# Design review of a nanobody against a Chloroflexota pentapeptide repeat protein

An arginine flanked by a tyrosine stood out at the binding site on the target, a pentapeptide repeat-containing protein from a Chloroflexota bacterium. It belonged to a surface formed mostly by loops, where basic side chains mixed with aromatic and aliphatic ones.

Target sequence: MNPQHLQAIKMGAAAVDDWRSENPSERLDLSGADLAGMNFTGWNLSRAILDNADLSGACLRGADLSEAWARRTKFVEADLSNCALFRTSLAGADLRDADLSNTNMYRCILRDAVLNDGTNFDGAWAAKVIWPDTNK

Starting nanobody sequence: QVKLEESGGGLVQAGGSLRLSCAASGSTLIGYVLGWFRQAPGKEREFVADIKWSSGDTYYADSVKGRFTIYRDNYKNTVYLQMNSLKPEDTAVYYCNAWNPYTEADYWGQGTQVTVSS

The predicted pose of the binder on its target:
Amino acid sequence: MNPQHLQAIKMGAAAVDDWRSENPSERLDLSGADLAGMNFTGWNLSRAILDNADLSGACLRGADLSEAWARRTKFVEADLSNCALFRTSLAGADLRDADLSNTNMYRCILRDAVLNDGTNFDGAWAAKVIWPDTNK
Amino acid sequence: QVKLEESGGGLVQAGGSLRLSCAASGSTLIGYVLGWFRQAPGKEREFVADIKWSSGDTYYADSVKGRFTIYRDNYKNTVYLQMNSLKPEDTAVYYCNAWNPYTEADYWGQGTQVTVSS
């Protein structure tokens, strides 16, 4: 991860929005970060790099994760309800007991993602999703 | 390596039409989704339309549905965006994108300016 980007996260949504307005062509790099249990309700995390991060138990209700890279990311018991997940890569992510209800998942990538009976997709717009057909 | 070259942008009056072209070269487009995104000054890039190269399946953002049409020419390795009933809100730099969701390869053109005057 980039430590300056992690610092913006710790300062809150407004700091992230300011960083994004100043850096419109860059990705917020939070790869490998420990973000477990944090509250990102309604945050704009579009195009963020969350690869290998831990967001277990995090609240991302209504967050924008469009085009984010969240490969091999832990989302166990996370609230992703109402997220924008347009073209988001969740390849290899752990989504057991995660709530993805009412999300926009158009072209979302779930290749090799770990799902269980507790993973909730109710009301999701899941057109053209790459599902984990070979998930175990 | 996919190289993308956009053309067809310009200045047009509201209610007018333009056709954007994106010529692809460098490798096969099998497996790729080709699309158009746009970015107005001070705004984040937004999705406009895409087309799966192999099947021709299309999808449109709500803001352009019914006004814009994406289509491809297999012989020319070119994707087009026909833009009708243009509005000042459509003013942006339009970027062609080639994206393979299986390998996650992602290529972008340099963009072409579309300006719609009132």

All structures and binding outcomes here were computed, and none was checked by experiment. Numbering is sequential along each chain, and residues belong to the binder unless marked as the target's.

In the starting model, that arginine, target Arg107, met Val33 of CDR1, Asp50 of CDR2 and Trp99 of CDR3. CDR3 also reached target Arg71, Arg87 and Arg111, while framework Phe37 and Phe47 rested against target Phe86.

1. W99L shortened the CDR3 tryptophan that lay against target Arg87, Arg107 and Ile109. With W99L in place, predicted binding was weaker than for the starting design. Leucine only grazed target Arg87, and Asp106 lost its salt bridge to that residue. New polar contacts elsewhere apparently did not make up for the broad indole ring in this setting.

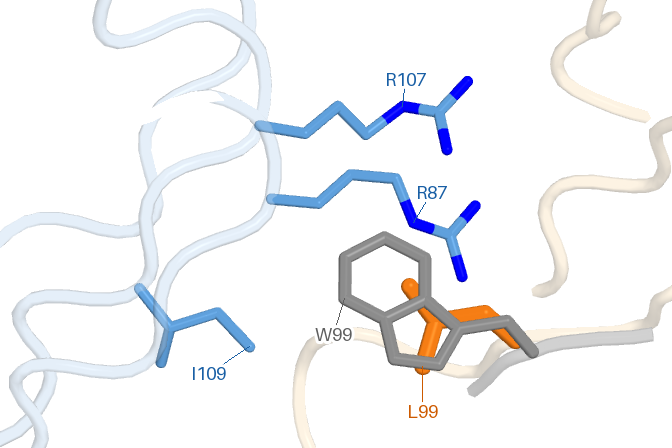
W99L is shown with the old side chain in gray, the new one in orange, and target Arg87, Arg107 and Ile109 in blue. Throughout, dashed lines are the polar contacts of just the one model drawn; only those that persist from model to model count as bonds in the text.

2. V33I+Y59R changed the valine touching target Arg107 and the CDR2 tyrosine resting on target Tyr106 and Trp125. Carrying both, the binder was predicted to interact far more weakly than the starting design. No reliable pose emerged. An added positive charge may have suited this basic surface poorly, although crowding by isoleucine could also have contributed.

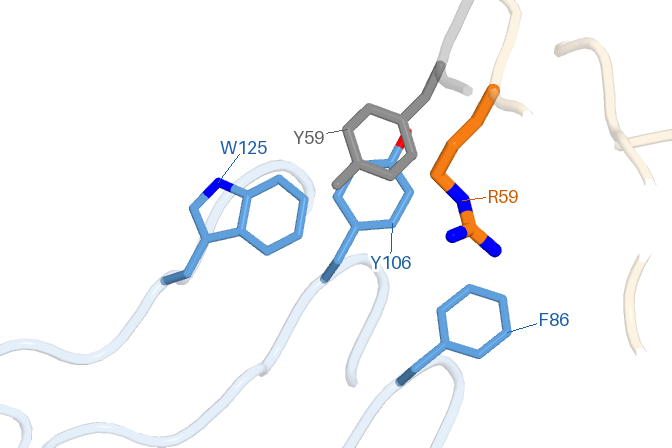
Y59R is shown with target Phe86, Tyr106 and Trp125.

3. V33I+T58P+W99L+P101T altered Val33 and Trp99 beside target Arg107, Thr58 at the edge of target Lys128, and Pro101, which met target Arg111 and Ile130. This variant's computed binding was far weaker than that of the starting design. It could not be placed with confidence. Removing one proline and adding another may have reshaped the loops, but no single mutation could be blamed.

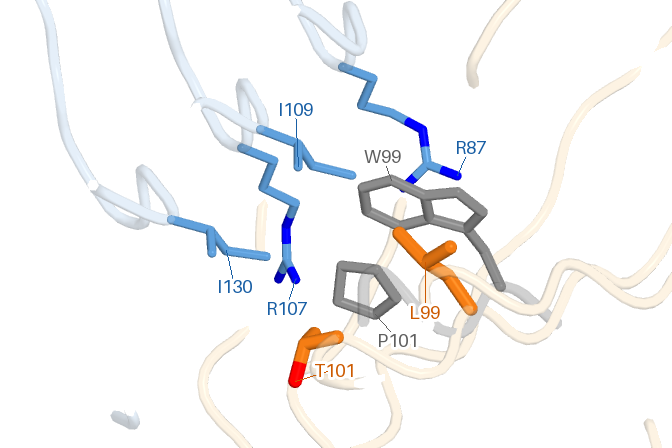
P101T+W99L is shown with target Arg87, Arg107, Ile109 and Ile130.

4. N97Y+E104L replaced two polar CDR3 residues: Asn97 had hydrogen-bonded to target Arg87, and Glu104 had paired with target Arg71 and Arg111 while hydrogen-bonding to target Ser89. The pair appeared highly detrimental to predicted binding relative to the starting design. There was no dependable pose to inspect. Leucine cannot form salt bridges, and tyrosine may have been too large for the asparagine's place.

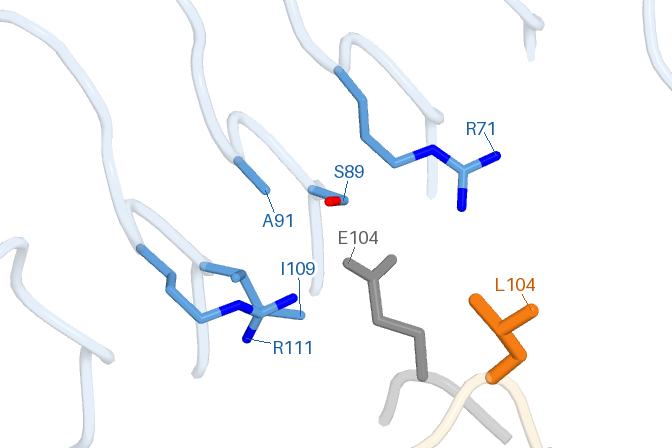
E104L is laid onto the earlier design's pose, with target Arg71, Ser89, Ile109 and Arg111.

5. V33E+D57Y+Y59F+W99D put acids in place of Val33 and Trp99, both against target Arg107, and changed Asp57 near target Lys128 and Tyr59 on target Tyr106 and Trp125. With these in place, modelled binding was far weaker than for the starting design. The complex had no trustworthy arrangement. Opposite charge may have been a poor substitute for nonpolar packing, though the CDR2 mutations clouded that reading.

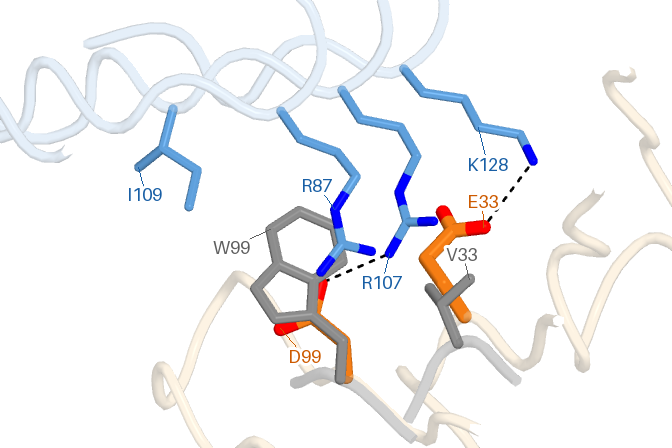
W99D+V33E is shown with target Arg87, Arg107, Ile109 and Lys128.

6. Y102M replaced a CDR3 tyrosine that leaned on target Ile130 and hydrogen-bonded through its backbone to target Arg111. Carrying Y102M, the binder formed a predicted interaction that roughly matched the starting design's, and the mutation was not kept. Methionine preserved both contacts, suggesting that neither required an aromatic ring.

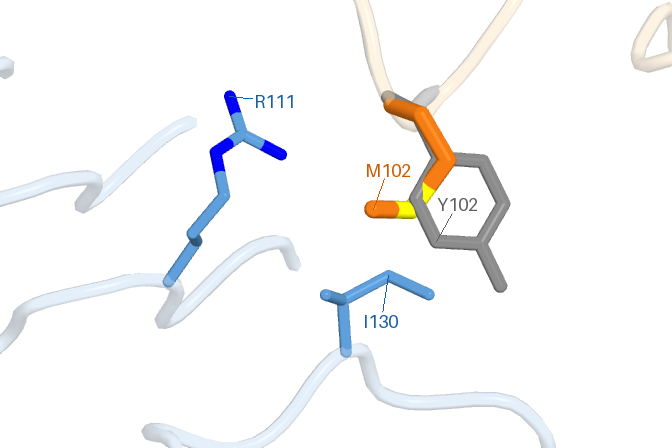
Y102M is shown with target Arg111 and Ile130.

7. Y32F removed the hydroxyl from a CDR1 residue with no lasting target contact. This variant's predicted binding was on par with that of the starting design, which remained the best design so far. Phenylalanine did not engage the target either, so the hydroxyl probably contributed little.

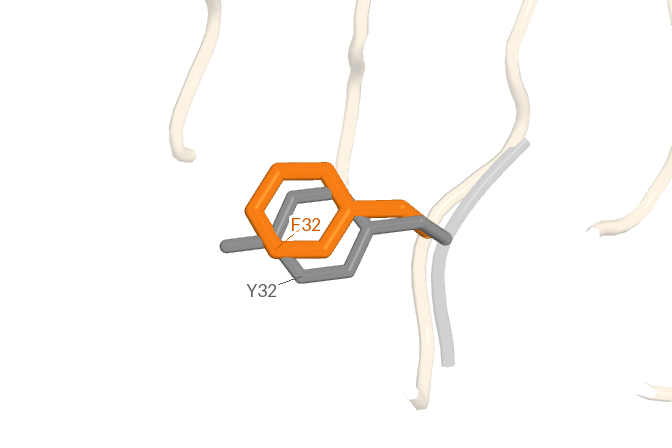
Y32F is shown with no target residue close enough to draw.

8. G31D gave an acidic side chain to a CDR1 glycine that had no persistent partner on the target. G31D appeared beneficial to predicted binding, and this became the best design so far. Asp31 also made no steady contact, so the contacts did not explain the gain. A less flexible loop was one possibility.

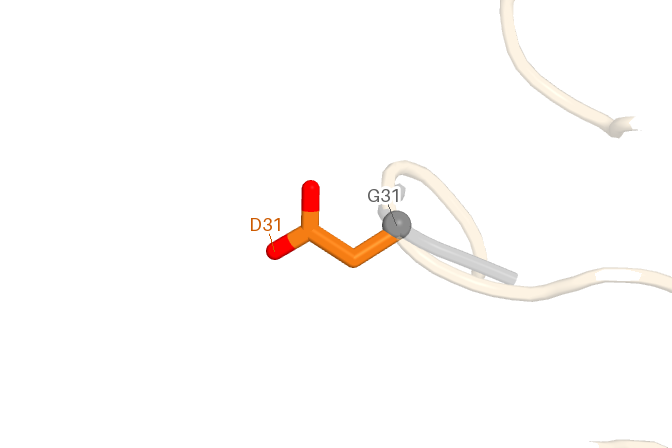
G31D is shown with no target residue within drawing distance.

9. I30S+K52E changed CDR1 Ile30, which had no regular target contact, and CDR2 Lys52, which brushed target Arg107. With both in place, predicted binding was far stronger than for the best design so far, and both were carried forward. Glu52 formed salt bridges with target Arg107 and Lys128, and framework Gln39 gained a hydrogen bond to target Ser25. Turning repulsion into attraction was the likely reason, although neither mutation was tested alone.

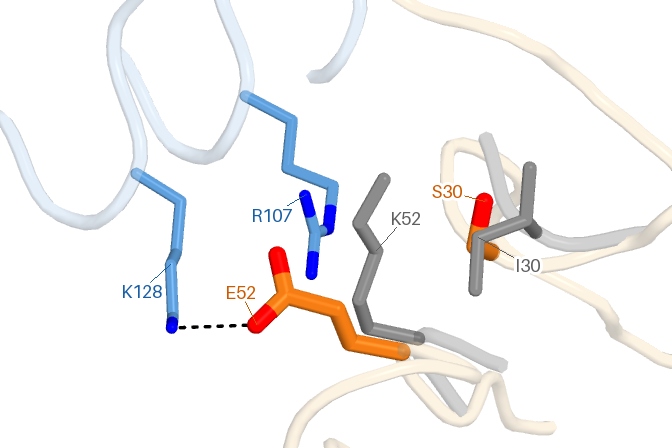
K52E+I30S is shown with target Arg107 and Lys128.

10. D50V replaced the CDR2 aspartate that hydrogen-bonded to target Tyr106 and formed a salt bridge with target Arg107. Carrying D50V, the binder was expected to interact far more weakly than the best design so far. Valine lost both interactions and only skimmed target Arg87. As a lone mutation, it pointed to the carboxylate as an anchor of the interface.

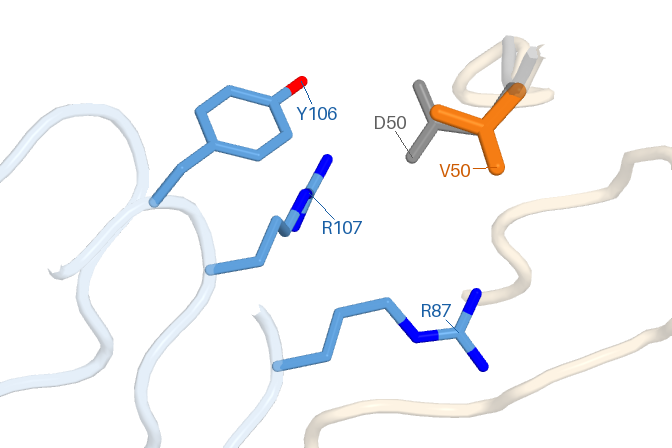
D50V is shown with target Arg87, Tyr106 and Arg107.

11. Y59F+W99L+Y102E+E104A changed Tyr59 on the target's aromatic patch (Phe86, Tyr106 and Trp125), Trp99 against target Arg87 and Arg107, Tyr102 on target Ile130, and Glu104 between target Arg71 and Arg111. This variant's computed binding was far weaker than that of the best design so far. Glu102 paired with target Arg111 but gave up the tyrosine's packing, Ala104 made no salt bridges, and Phe59 and Leu99 touched less of the target. Together, the losses probably outweighed the new ion pair.

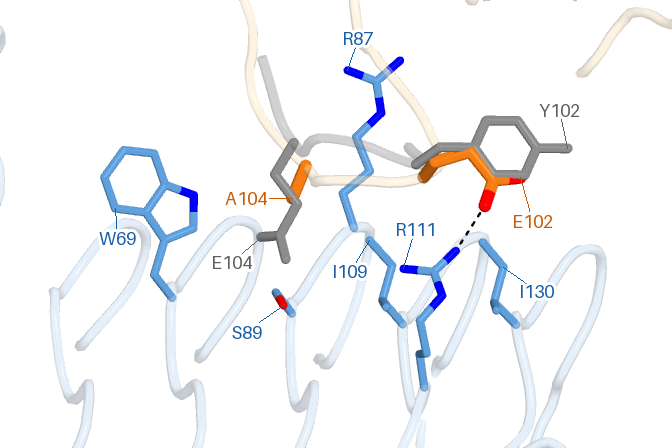
E104A+Y102E is shown with target Trp69, Ser89, Ile109, Arg111 and Ile130, the old binder laid onto the new pose.

12. S55G+W99F+P101I+A105D changed Ser55, marginally near target Lys128, Trp99 on target Arg87, Arg107 and Ile109, Pro101, whose backbone bonded to target Arg111, and the unengaged Ala105. The set appeared strongly detrimental to predicted binding against the best design so far. Phe99 no longer reached target Arg107, Ile101 kept the backbone bond, and Gly55 and Asp105 found no partners. Reduced packing or altered loop shape may have been responsible.

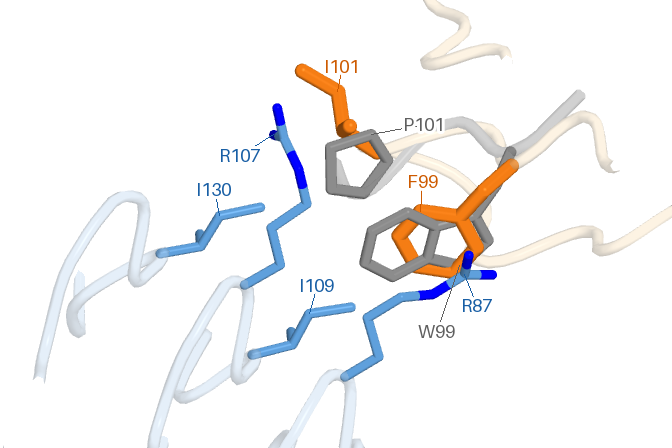
W99F+P101I is shown with target Arg87, Arg107, Ile109 and Ile130.

13. E52D+T58P+W99L+D106E shortened the acid bridging target Arg107 and Lys128, and replaced the unengaged Thr58, Trp99 on target Arg87, Arg107 and Ile109, and Asp106, by then only grazing target Arg87. With these in place, modelled binding was stronger than for the best design so far, and all four were kept. Asp52 retained both salt bridges and packed against target Lys128, while Pro58, Leu99 and Glu106 made little or no contact. Target Arg87 gained a salt bridge with Asp50 and packing from Phe47. This closer fit may have offset the loss of tryptophan, which had been costly alone in design 1.

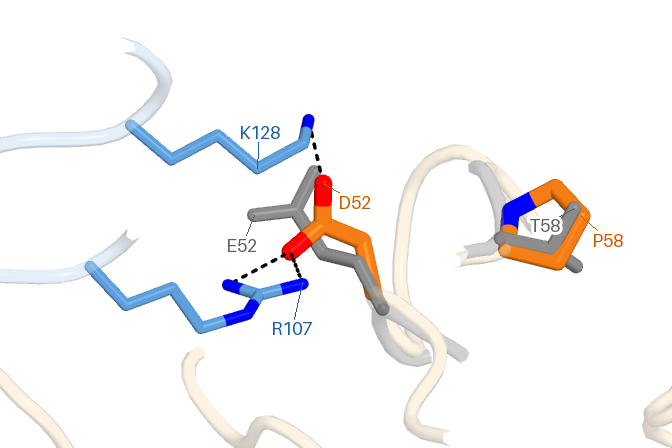
E52D+T58P is shown with target Arg107 and Lys128.

14. D31E+D52K+Y59Q+E106D changed Asp31, now paired with target Lys136, Asp52 between target Arg107 and Lys128, Tyr59 on the aromatic patch, and Glu106 at the fringe of target Trp69. Carrying these, the binder formed a far weaker predicted interaction than the best design so far. Its placement was uncertain. Lys52 plausibly restored charge repulsion, and Gln59 offered no ring for aromatic packing.

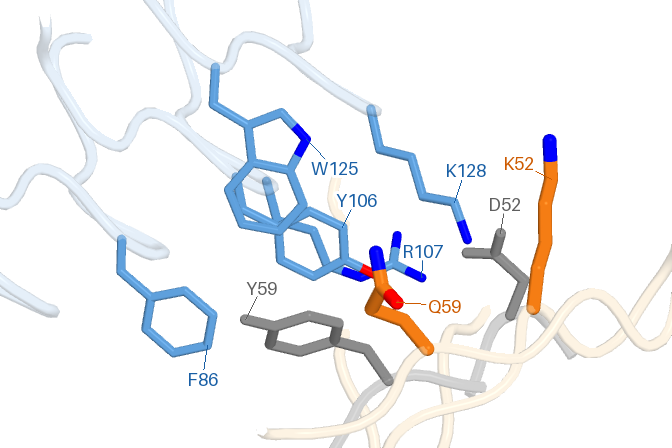
Y59Q+D52K is shown with target Phe86, Tyr106, Arg107, Trp125 and Lys128.

15. D31K reversed the charge of the CDR1 residue paired with target Lys136. This variant's expected binding was on par with that of the best design so far, so Asp31 stayed. The salt bridge disappeared, while Pro101 regained a backbone hydrogen bond to target Arg111. The result suggested that negative charge at position 31 was dispensable.

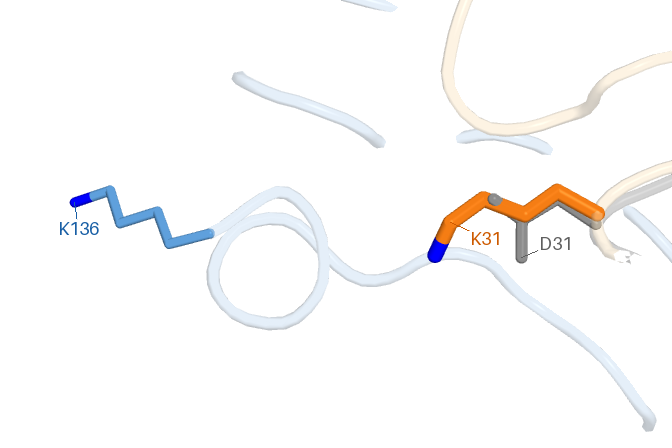
D31K is shown with target Lys136.

16. D52N+Y59F+P101D+Y102W neutralized the partner of target Arg107 and Lys128, and changed Tyr59 on the aromatic patch and Pro101 and Tyr102 around target Ile130. The combination appeared very detrimental to computed binding compared with the best design so far. Asn52 lost both salt bridges, whereas Phe59 and Trp102 preserved their predecessors' contacts and Asp101 paired with target Arg107. The missing charge at position 52 was the likeliest cause, though it was not isolated.

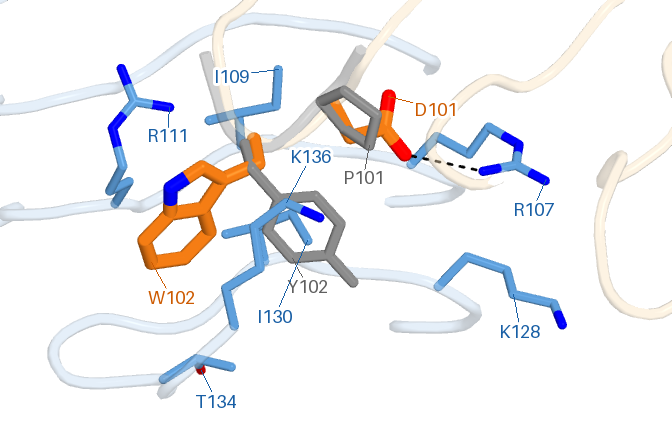
Y102W+P101D is shown with target Arg107, Ile109, Arg111, Ile130, Thr134 and Lys136.

17. L99D put an acid in place of the leucine that lightly touched target Arg87. With L99D in place, predicted binding was weaker than for the best design so far. Aspartate formed no salt bridge, and Phe47 lost its packing on target Arg87. The carboxylate probably paid a price for shedding water without gaining a well-placed partner.

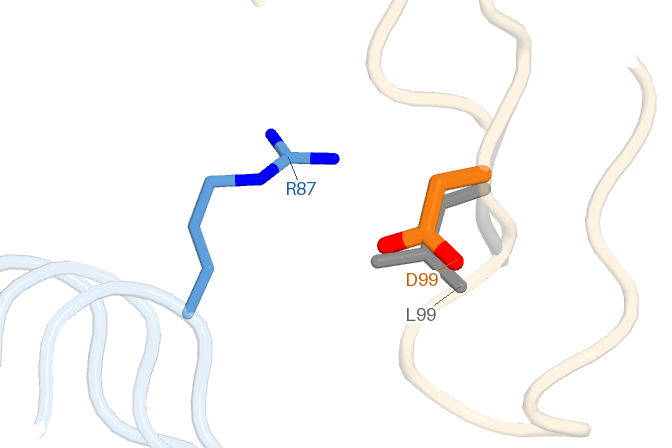
L99D is shown with target Arg87.

18. V33Q+Y102E+T103E+E104T changed Val33 on target Arg107, Tyr102 on target Ile130, Thr134 and Lys136, Thr103 near target Arg111, and Glu104, which bridged target Arg71 and Arg111. Carrying these, the binder was predicted to interact far more weakly than the best design so far. The pose shifted. Gln33 and Thr104 made hydrogen bonds to target arginines and Glu102 paired with target Arg111, but Glu103 found no partner. The new bonds apparently could not replace Tyr102's packing and Glu104's salt bridges.

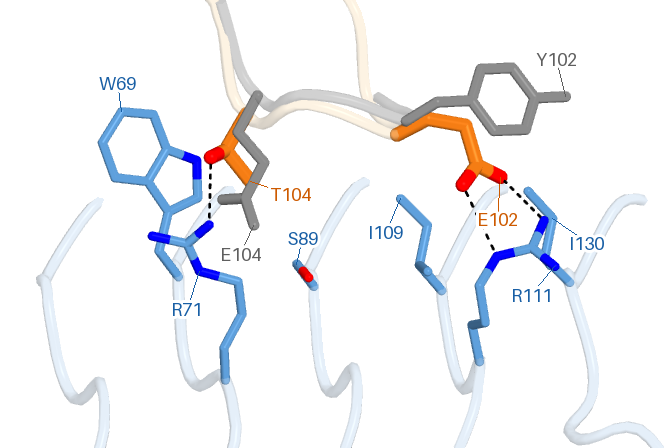
E104T+Y102E is shown with target Trp69, Arg71, Arg111 and Ile130, the old binder laid onto the new pose.

Design 13 was the best overall, carrying I30S+G31D+K52D+T58P+W99L+D106E relative to the start. Its interface was modelled with confidence, and its predicted binding was far stronger than the starting design's.

Final sequence: QVKLEESGGGLVQAGGSLRLSCAASGSTLSDYVLGWFRQAPGKEREFVADIDWSSGDPYYADSVKGRFTIYRDNYKNTVYLQMNSLKPEDTAVYYCNALNPYTEAEYWGQGTQVTVSS

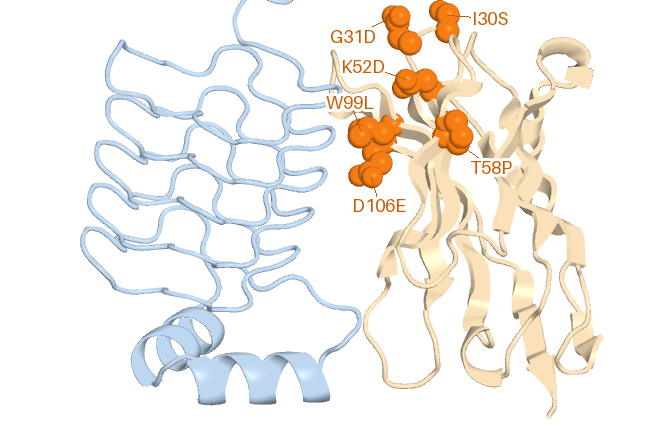
The final complex is shown with the target in pale blue, the binder in pale orange, and side chains that differ from the start as orange spheres.

The predictions favored acids placed where they could pair directly with the target's basic residues: Asp50 with target Arg87 and Arg107, Asp or Glu at 52 with target Arg107 and Lys128, and Glu104 with target Arg71 and Arg111. The evidence was cleanest for Asp50, since positions 52 and 104 changed only alongside others.

Around those acids, the favored designs kept Tyr59 on the target's aromatic patch, Val33 on target Arg107, Asn97 bonded to target Arg87, and Phe37 and Phe47 against the target's Phe86–Arg87 stretch, although none was tested singly. Position 102 accepted tyrosine or methionine against target Ile130. Position 99 depended on context: tryptophan did better than leucine at the start, while leucine was accommodated after further mutations.

The predictions argued against a nonpolar residue at 50, a basic or neutral one at 52, and giving up the ring at 59 or the acid at 104. They also discouraged adding acids merely because the target's surface is basic, since every design that put one at 33, 99, 101 or 102 had weaker predicted binding.